# Fitting a minibinder to the surface of LSm5

How does a small protein cover a patch of greasy side chains while also satisfying the charges and backbone groups around it? That was the problem posed by this site on U6 snRNA-associated Sm-like protein LSm5, from Asteraceae.

The target sequence: MAHNPSQLLPSELIDRCIGSKIWVIMKGDKELVGTLKGFDVYVNMVLEDVTEYEITPEGRRITKLDQILLNGNNIAILVPGGSPDPE

The starting minibinder, 92 residues long: SFEKALEEFMKKYKFKIDENGEVIYQGKNLPKAIVIQLRKIVKFPDTKEELEEKIKILERILKRLKKRGDKKLYEIYKAFKEIYKEKLKELQ

The two are predicted to dock like this:
């Protein structure tokens, strides 16, 4: 599920401790909203206080996560602030 | 062209690219997500399929931003869509 954030070396984080909410659209249309805590040159990111949104055949699924490490390869689009529209 | 569309965006928002191709943010008050998104456009190669997927996602994002009335973000993300469309044209 989430990777261990301690595996990100400080010298690999370009902009630590940003503290802003971001809306992340992953490849495959899964979306997340969380607080950006850091990212590296490959756009691997640590988010905190994360809400994950999935569209399933049964409807919209919402999951809460304390912390997640996102692989930059899986991120399609980043948007400042916000939350996905309520569906 | 991709290069021209990118250059116009960079001048408008005061971004620079250094000799290594790294994006240097010089504008103030721009949200970090925008800086990071621009870095992805500049630094990360995209396949034709990846560009097509990103353009579709941006169309959905633009609908949501328009519905919210967020004109500044709408303009910026519309510019990102156009940059990706030019990039896609150059891969044909």

Every structure and binding outcome here was computed from modeled complexes, and none was measured. Each variant was made from the best design so far, and all replacements were in the binder.

## Helix 2 and its neighboring loops

Lys32Glu, Gln37Ile and Lys40Ala together were predicted to make the binder far less potent than the starting design. Lys32 had formed a salt bridge with target Asp15, while Gln37 and Lys40 had hydrogen-bonded to the target backbone at Leu78 and Ile75. The variant could not be placed reliably, perhaps because none of the new side chains could supply those polar links.

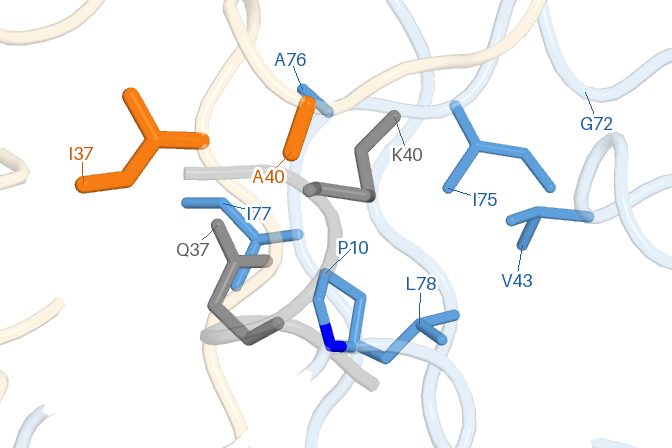
Lys40Ala and Gln37Ile near target Ile75 and Leu78, with old side chains in gray, new ones in orange and target residues in blue. These views use one predicted model apiece and draw its polar contacts as dashes; a bond that most other predictions lack is treated as absent in the text.

What Lys32His, Ala33Tyr and Ile34Trp did, basically, was sharply reduce predicted binding. Ala33 had nestled among target Ile22, Leu78, Val79 and Pro80, with binder Ile34 also against that proline. No dependable complex emerged, so crowding by the large rings and loss of the Lys32 salt bridge were only possible explanations.

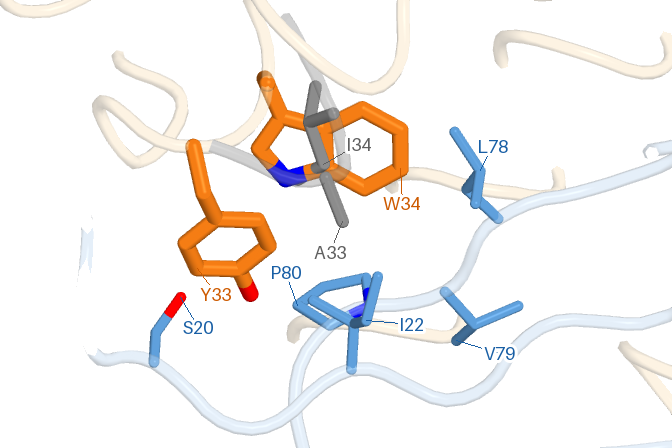
Ala33Tyr and Ile34Trp, overlaid on the earlier pose, near target Ile22 and Pro80.

The model suggested that Pro31Arg, Phe44Trp and Arg68Phe severely hindered recognition of the target. The original residues had met, respectively, target Pro80, the Tyr42 and Val43 pair, and the Ser83 backbone. With changes so scattered and no trustworthy bound structure, no single replacement could be blamed.

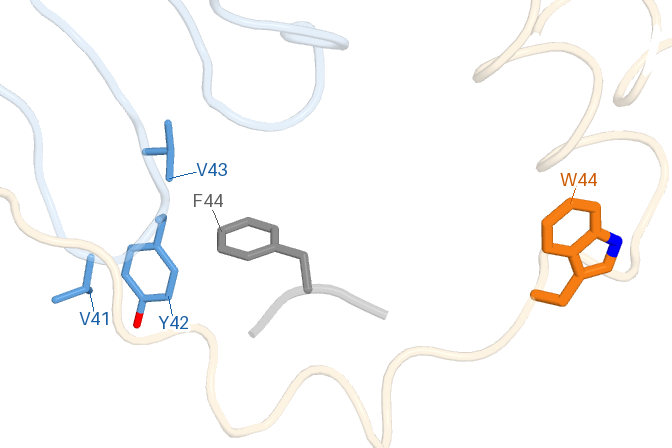
Phe44Trp, overlaid on the earlier pose, beside target Val41, Tyr42 and Val43.

For Pro31Ile alone, the predicted effect on binding was strongly unfavorable. Pro31 had rested against target Pro80 from the loop just before helix 2, and without it the binder's placement became uncertain. Proline restricts the backbone, so it may have shaped the approach to the helix in a way that neither isoleucine nor arginine could.

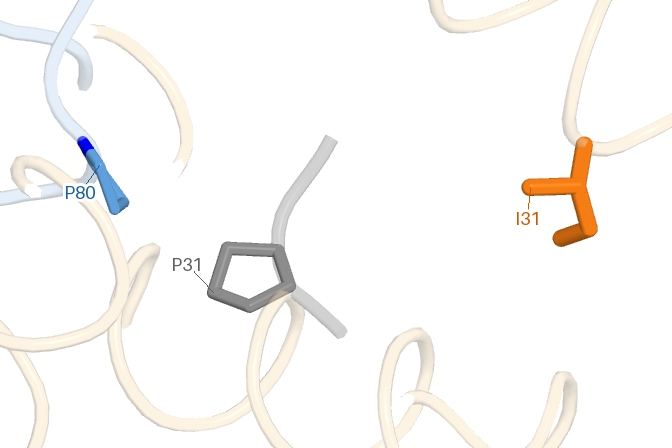
Pro31Ile, overlaid on the earlier pose, next to target Pro80.

## The arginines of helix 3

Arg68Tyr was predicted to leave the binder about as potent as the starting design, still the best design so far. Arg68 had hydrogen-bonded to the backbone of target Ser83, whereas tyrosine found no lasting partner. The salt bridge from binder Arg60 to target Asp29 also disappeared, suggesting that neither link contributed much.

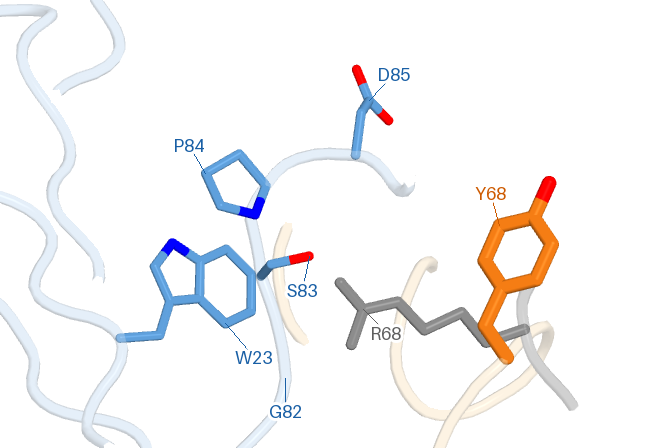
Arg68Tyr near target Trp23, Ser83 and Pro84.

What Arg64Val did was leave modeled binding roughly as it was. Valine kept the contact with target Trp23 and reached Asp85, but gave up the salt bridge to Glu31. Elsewhere, binder Phe44 met target Asn73, and binder Arg60 lost its bridge to Asp29. Salt bridges compete with water, which may explain the small cost.

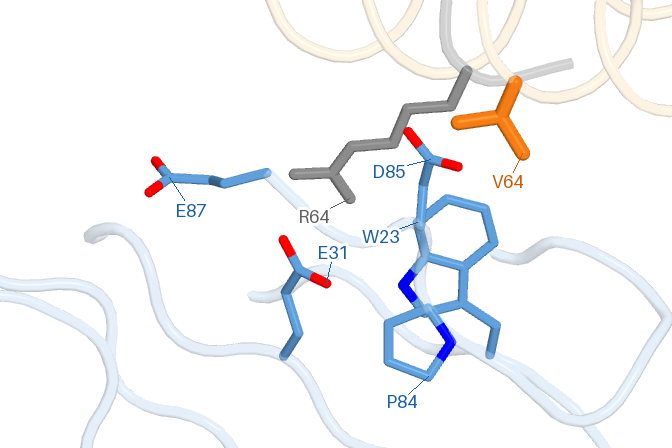
Arg64Val with target Trp23, Glu31 and Asp85.

The model suggested that Arg68Lys had little effect on recognition. Lysine preserved the positive charge but lost the hydrogen bond to target Ser83 and made no persistent contact. As with tyrosine, that bond appeared dispensable. None of these neutral replacements was carried forward.

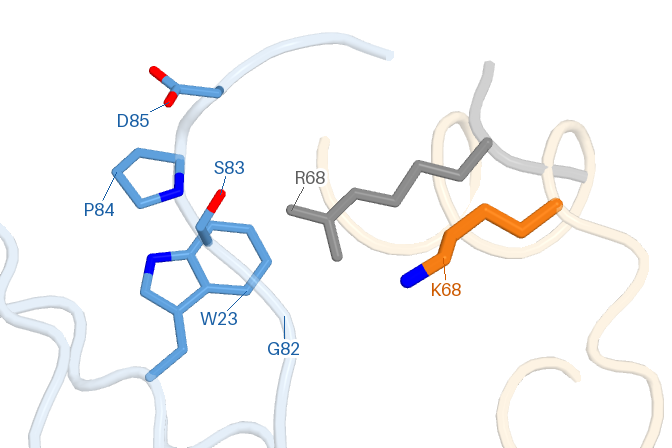
Arg68Lys near target Ser83, Pro84 and Asp85.

## The face over the target's strands

The computed effect of Lys54Met, Arg64Lys and Tyr84Met on binding was heavily unfavorable. In helix 3, Lys54 had lain against target Ala76 and Ile77, while Tyr84 in helix 4 had only grazed Ile77. The variant had no well-defined placement. Since position 64 had tolerated valine, suspicion fell more on the methionines, though neither was tested alone.

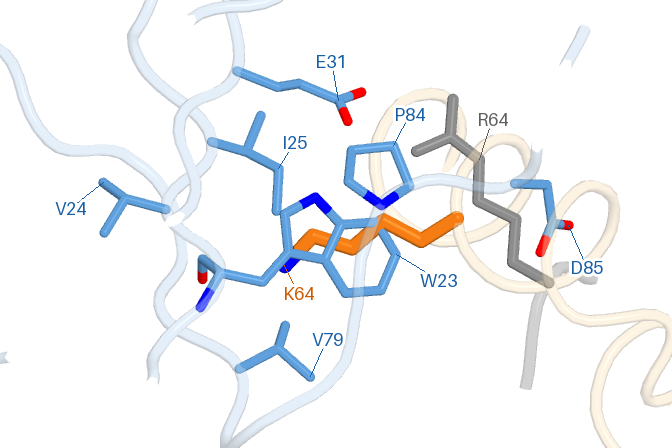
Arg64Lys, overlaid on the earlier pose, near target Trp23, Ile25 and Glu31.

Ala33Leu, Leu58Met and Arg64Gln were predicted to render the binder much less potent. Leucine added bulk where Ala33 had fitted against target Ile22 and Leu78, methionine altered a contact with target Ile77, and glutamine removed the charge facing target Glu31. No reliable complex was available to show which mattered.

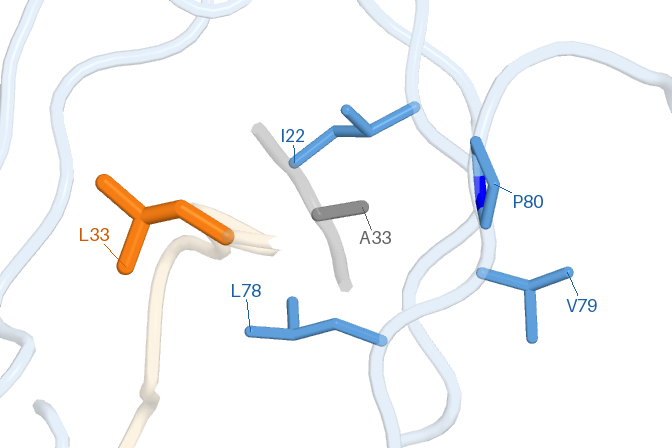
Ala33Leu, overlaid on the earlier pose, among target Ile22, Leu78, Val79 and Pro80.

What Ile61Asp did was cut predicted binding drastically. From helix 3, Ile61 had covered target Ile25, Ile77 and Val79, a wholly hydrophobic group. The variant found no convincing fit, probably because burying a carboxylate there would strip away its water without offering a polar partner.

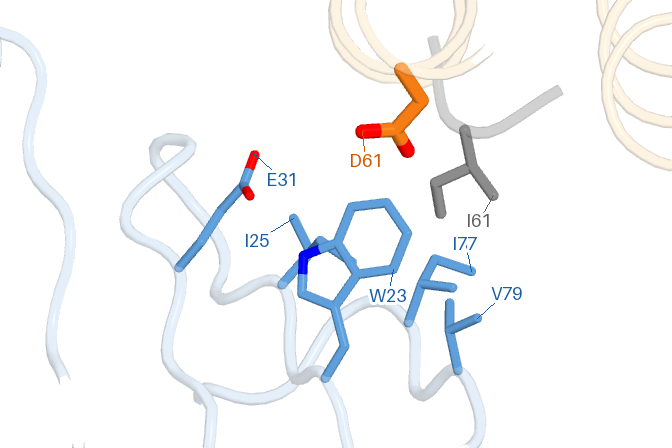
Ile61Asp, overlaid on the earlier pose, facing target Ile25, Ile77 and Val79.

The model suggested that Ala33Glu, Lys40Phe and Phe44Tyr hindered recognition. Glu33 hydrogen-bonded to target Ser20 but left Leu78 and Val79, and Tyr44 bonded to the backbone of target Tyr42. Phe40 reached target Leu78 while giving up lysine's bond to the Ile75 backbone, and binder Lys32 lost its salt bridge. The new contacts apparently did not repay the losses.

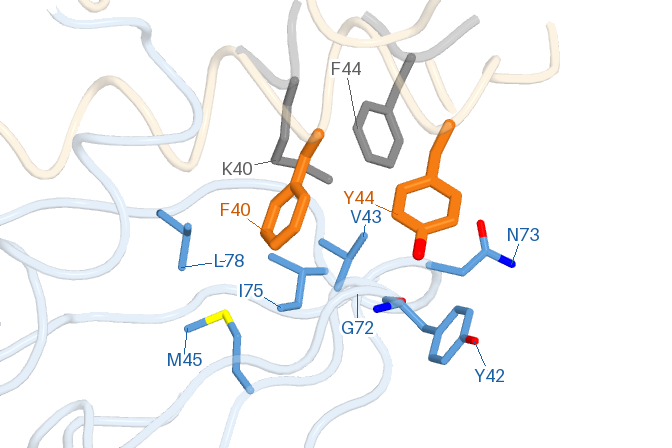
Lys40Phe and Phe44Tyr near target Tyr42, Val43, Ile75 and Leu78.

For Ile34Tyr, the predicted effect on binding was very unfavorable. Ile34 had leaned on target Pro80 from the start of helix 2, and with tyrosine the binder could not be positioned with confidence. Given the earlier tryptophan variant, large aromatics seemed a poor fit here, although that modest contact did not explain why.

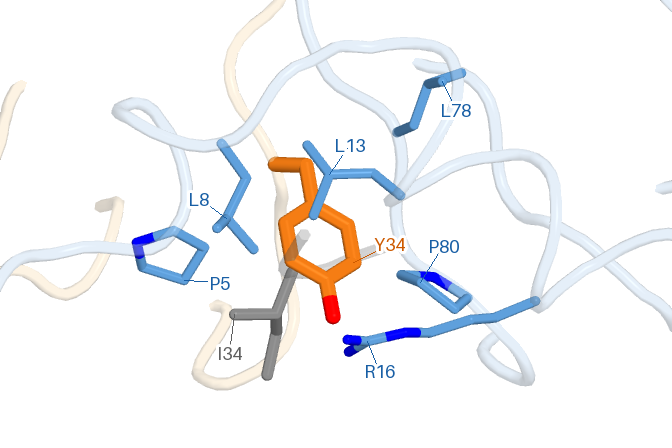
Ile34Tyr with target Leu8, Leu13 and Pro80.

Lys40Ser, Lys54Val and Arg68Gln were expected, from the modeling, to make the binder far less potent. Lys40 had stretched to target Val43 and Ile75, and Lys54 to target Ala76 and Ile77. No credible arrangement emerged. Because position 68 had been forgiving, the likelier cause was shortening one or both lysines, whose long carbon chains can provide hydrophobic contact.

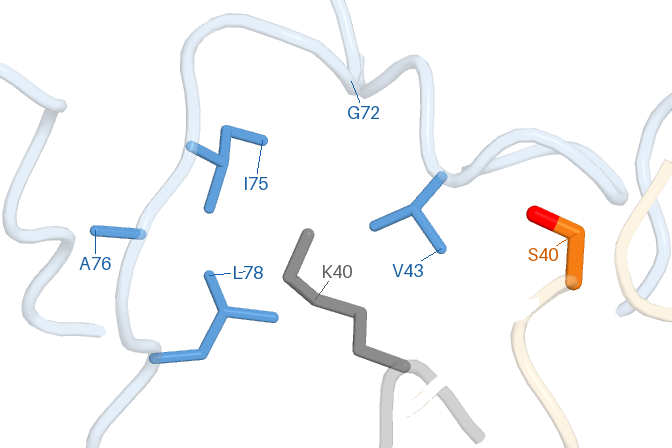
Lys40Ser, overlaid on the earlier pose, near target Val43, Ile75 and Ala76.

## The middle of helix 2 and the helix alongside

What Ile36Leu did, basically, was boost predicted binding. The new leucine stayed against target Phe39 and Val43 but let go of Leu78, while binder Lys32 gained contact with the target's own Leu36. That exchange did not clearly explain the gain, though leucine's greater ease in a helix may have helped. This variant became the best design so far.

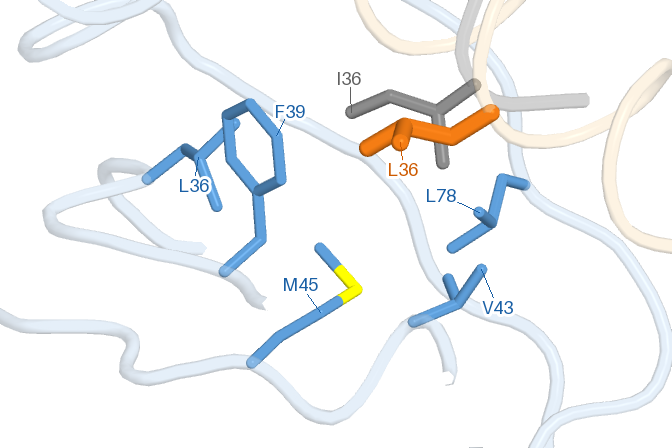
Binder Ile36Leu beside target Phe39, Val43 and Leu78.

The model suggested that adding Lys40Leu, Ile61Leu and Leu65Phe enhanced recognition. Leu40 traded lysine's backbone hydrogen bonds for broader hydrophobic contact, keeping target Val43 and Ile75 and adding Ile77 and Leu78. Leu61 held target Trp23 and Ile25 but released Ile77 and Val79. Phe65 reached target Trp23 and Val79 from a position that had made no consistent contact.

The binder also shifted, bringing Leu6, Glu7 and Met10 of helix 1 onto target Pro10, while its Lys32 and Ala33 shed some contacts. Wider hydrophobic coverage was a plausible cause, with credit belonging to the set. All three replacements joined Ile36Leu in the best design so far.

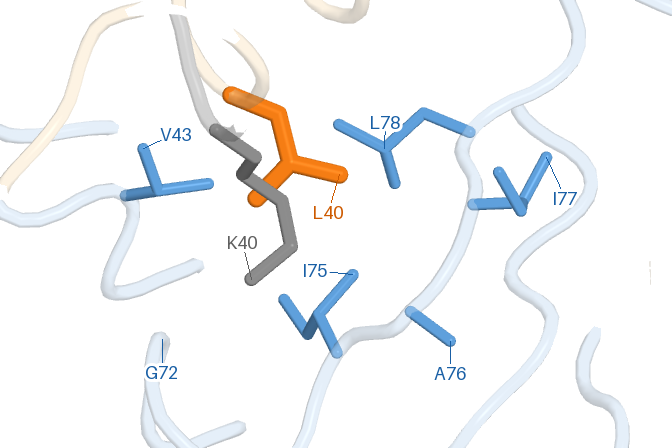
Lys40Leu among target Val43, Ile75, Ile77 and Leu78.

Against that design, the computed effect of Val35Ala, Leu40Phe and Glu53Tyr on binding was strongly unfavorable. Ala35 lost valine's hold on target Leu13 and Ile14, and Phe40 exchanged target Ile77 for Ala76, while Tyr53 kept glutamate's contacts with target Lys27 and Gly28. Binder Glu7, Met10 and Ile17 left target Pro10, and the binder's Arg60 and Arg64 drew close. A looser grip on the target's helix may have contributed, despite a new hydrogen bond from binder Asn20 to target Arg16.

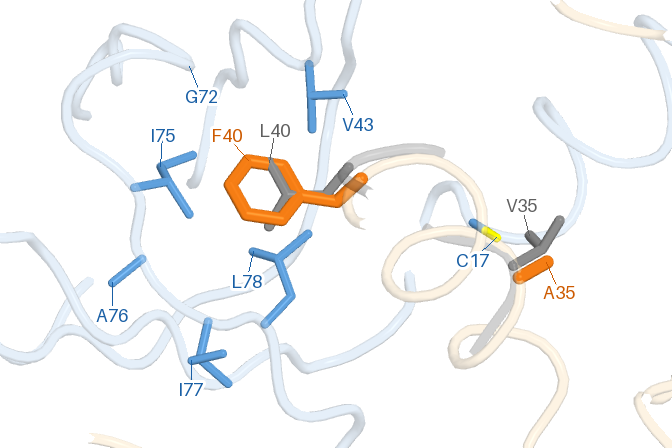
Leu40Phe and Val35Ala with target Cys17, Val43, Ile75 and Leu78.

Arg39Lys, Leu40Ile and Glu53Trp were predicted to render the binder less potent than the best design so far. Lys39 gained target Val43 but lost arginine's contact with target Phe39 and its bond to the Val41 backbone. Ile40 retained only target Ile75 and Leu78. Trp53 spread over target Met26, Lys27 and Ala76 without bonding to Gly28. Lost hydrogen bonds and thinner coverage at position 40 were both plausible causes.

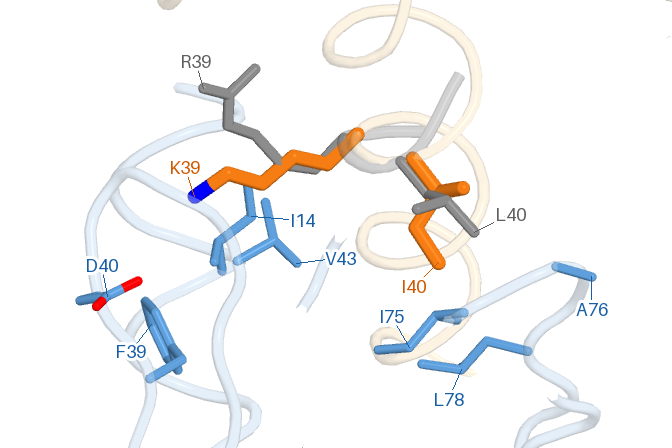
Leu40Ile and Arg39Lys near target Ile14, Phe39, Val43 and Ile75.

## The flanks of the interface

What Ile17Lys did was reduce modeled binding. From the binder's first strand, Ile17 had touched target Leu8, Pro10 and Leu13, and lysine held none of them. The binder shifted, gaining contacts along helix 2 but pulling helix 1 off target Pro10. The isoleucine therefore seemed to be a hydrophobic anchor for this flank.

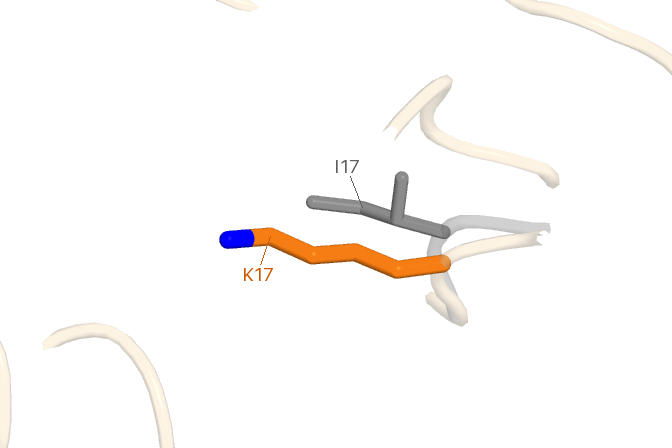
Ile17Lys, with the old binder overlaid on the new pose and no target residue close enough to draw.

The model suggested that Arg64Tyr left recognition essentially unchanged. Like valine earlier, tyrosine kept target Trp23 and lost the salt bridge to Glu31. The binder moved, so that helix 1 left target Pro10 while binder Lys32 met target Phe39 and binder Ala33 met target Ile22 and Leu78. These changes may have balanced out, and the replacement was not kept.

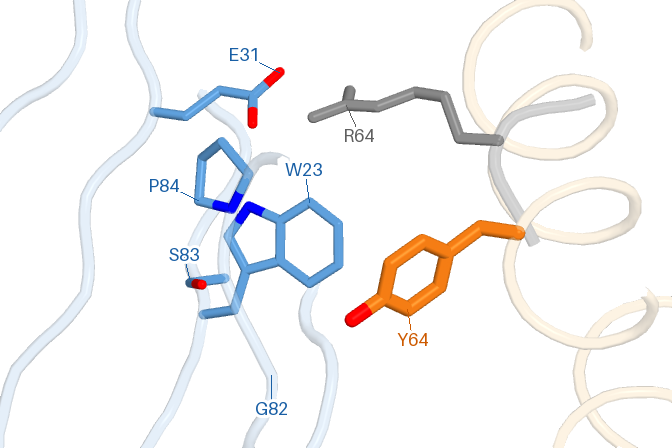
Arg64Tyr near target Trp23 and Glu31.

## What LSm5 asked of a binder

The best design overall carried Ile36Leu, Lys40Leu, Ile61Leu and Leu65Phe. It had a confidently modeled interface and was predicted to bind far better than the start.

Its sequence: SFEKALEEFMKKYKFKIDENGEVIYQGKNLPKAIVLQLRLIVKFPDTKEELEEKIKILERLLKRFKKRGDKKLYEIYKAFKEIYKEKLKELQ

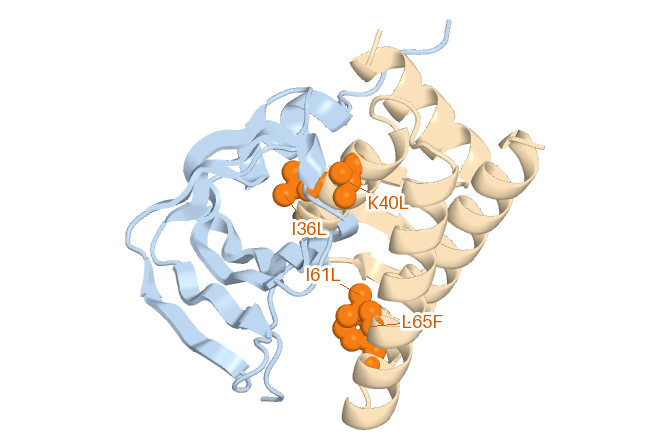
The whole final complex, with the target in pale blue, the binder in pale orange and side chains that differ from the start as orange spheres.

The predictions favored a broad hydrophobic face. Binder Leu36 and Leu40 covered the region around target Phe39, Val43 and Leu78, while Leu61 and Phe65 together covered target Trp23, Ile25 and Val79. Of these replacements, only Ile36Leu was tested alone. Binder Ile17 and Val35 supplied aliphatic contact with the target's helix, and Pro31, Ala33 and Ile34 gathered around target Pro80.

The favored design also kept hydrogen bonds to the target backbone from Gln37, Arg39, Glu53 and Tyr77, though their separate contributions were unknown. Binder positions 64 and 68 offered the most freedom, tolerating every single replacement tried.

The predictions argued against aspartate at binder position 61, lysine at 17, tyrosine at 34 and giving up Pro31. More tentatively, since these changes came in combinations, they disfavored enlarging Ala33, shrinking Val35 and replacing Lys54. At position 40, variants bearing alanine, serine, phenylalanine or isoleucine all fared worse, suggesting that the site favored leucine's shape as well as its hydrophobicity.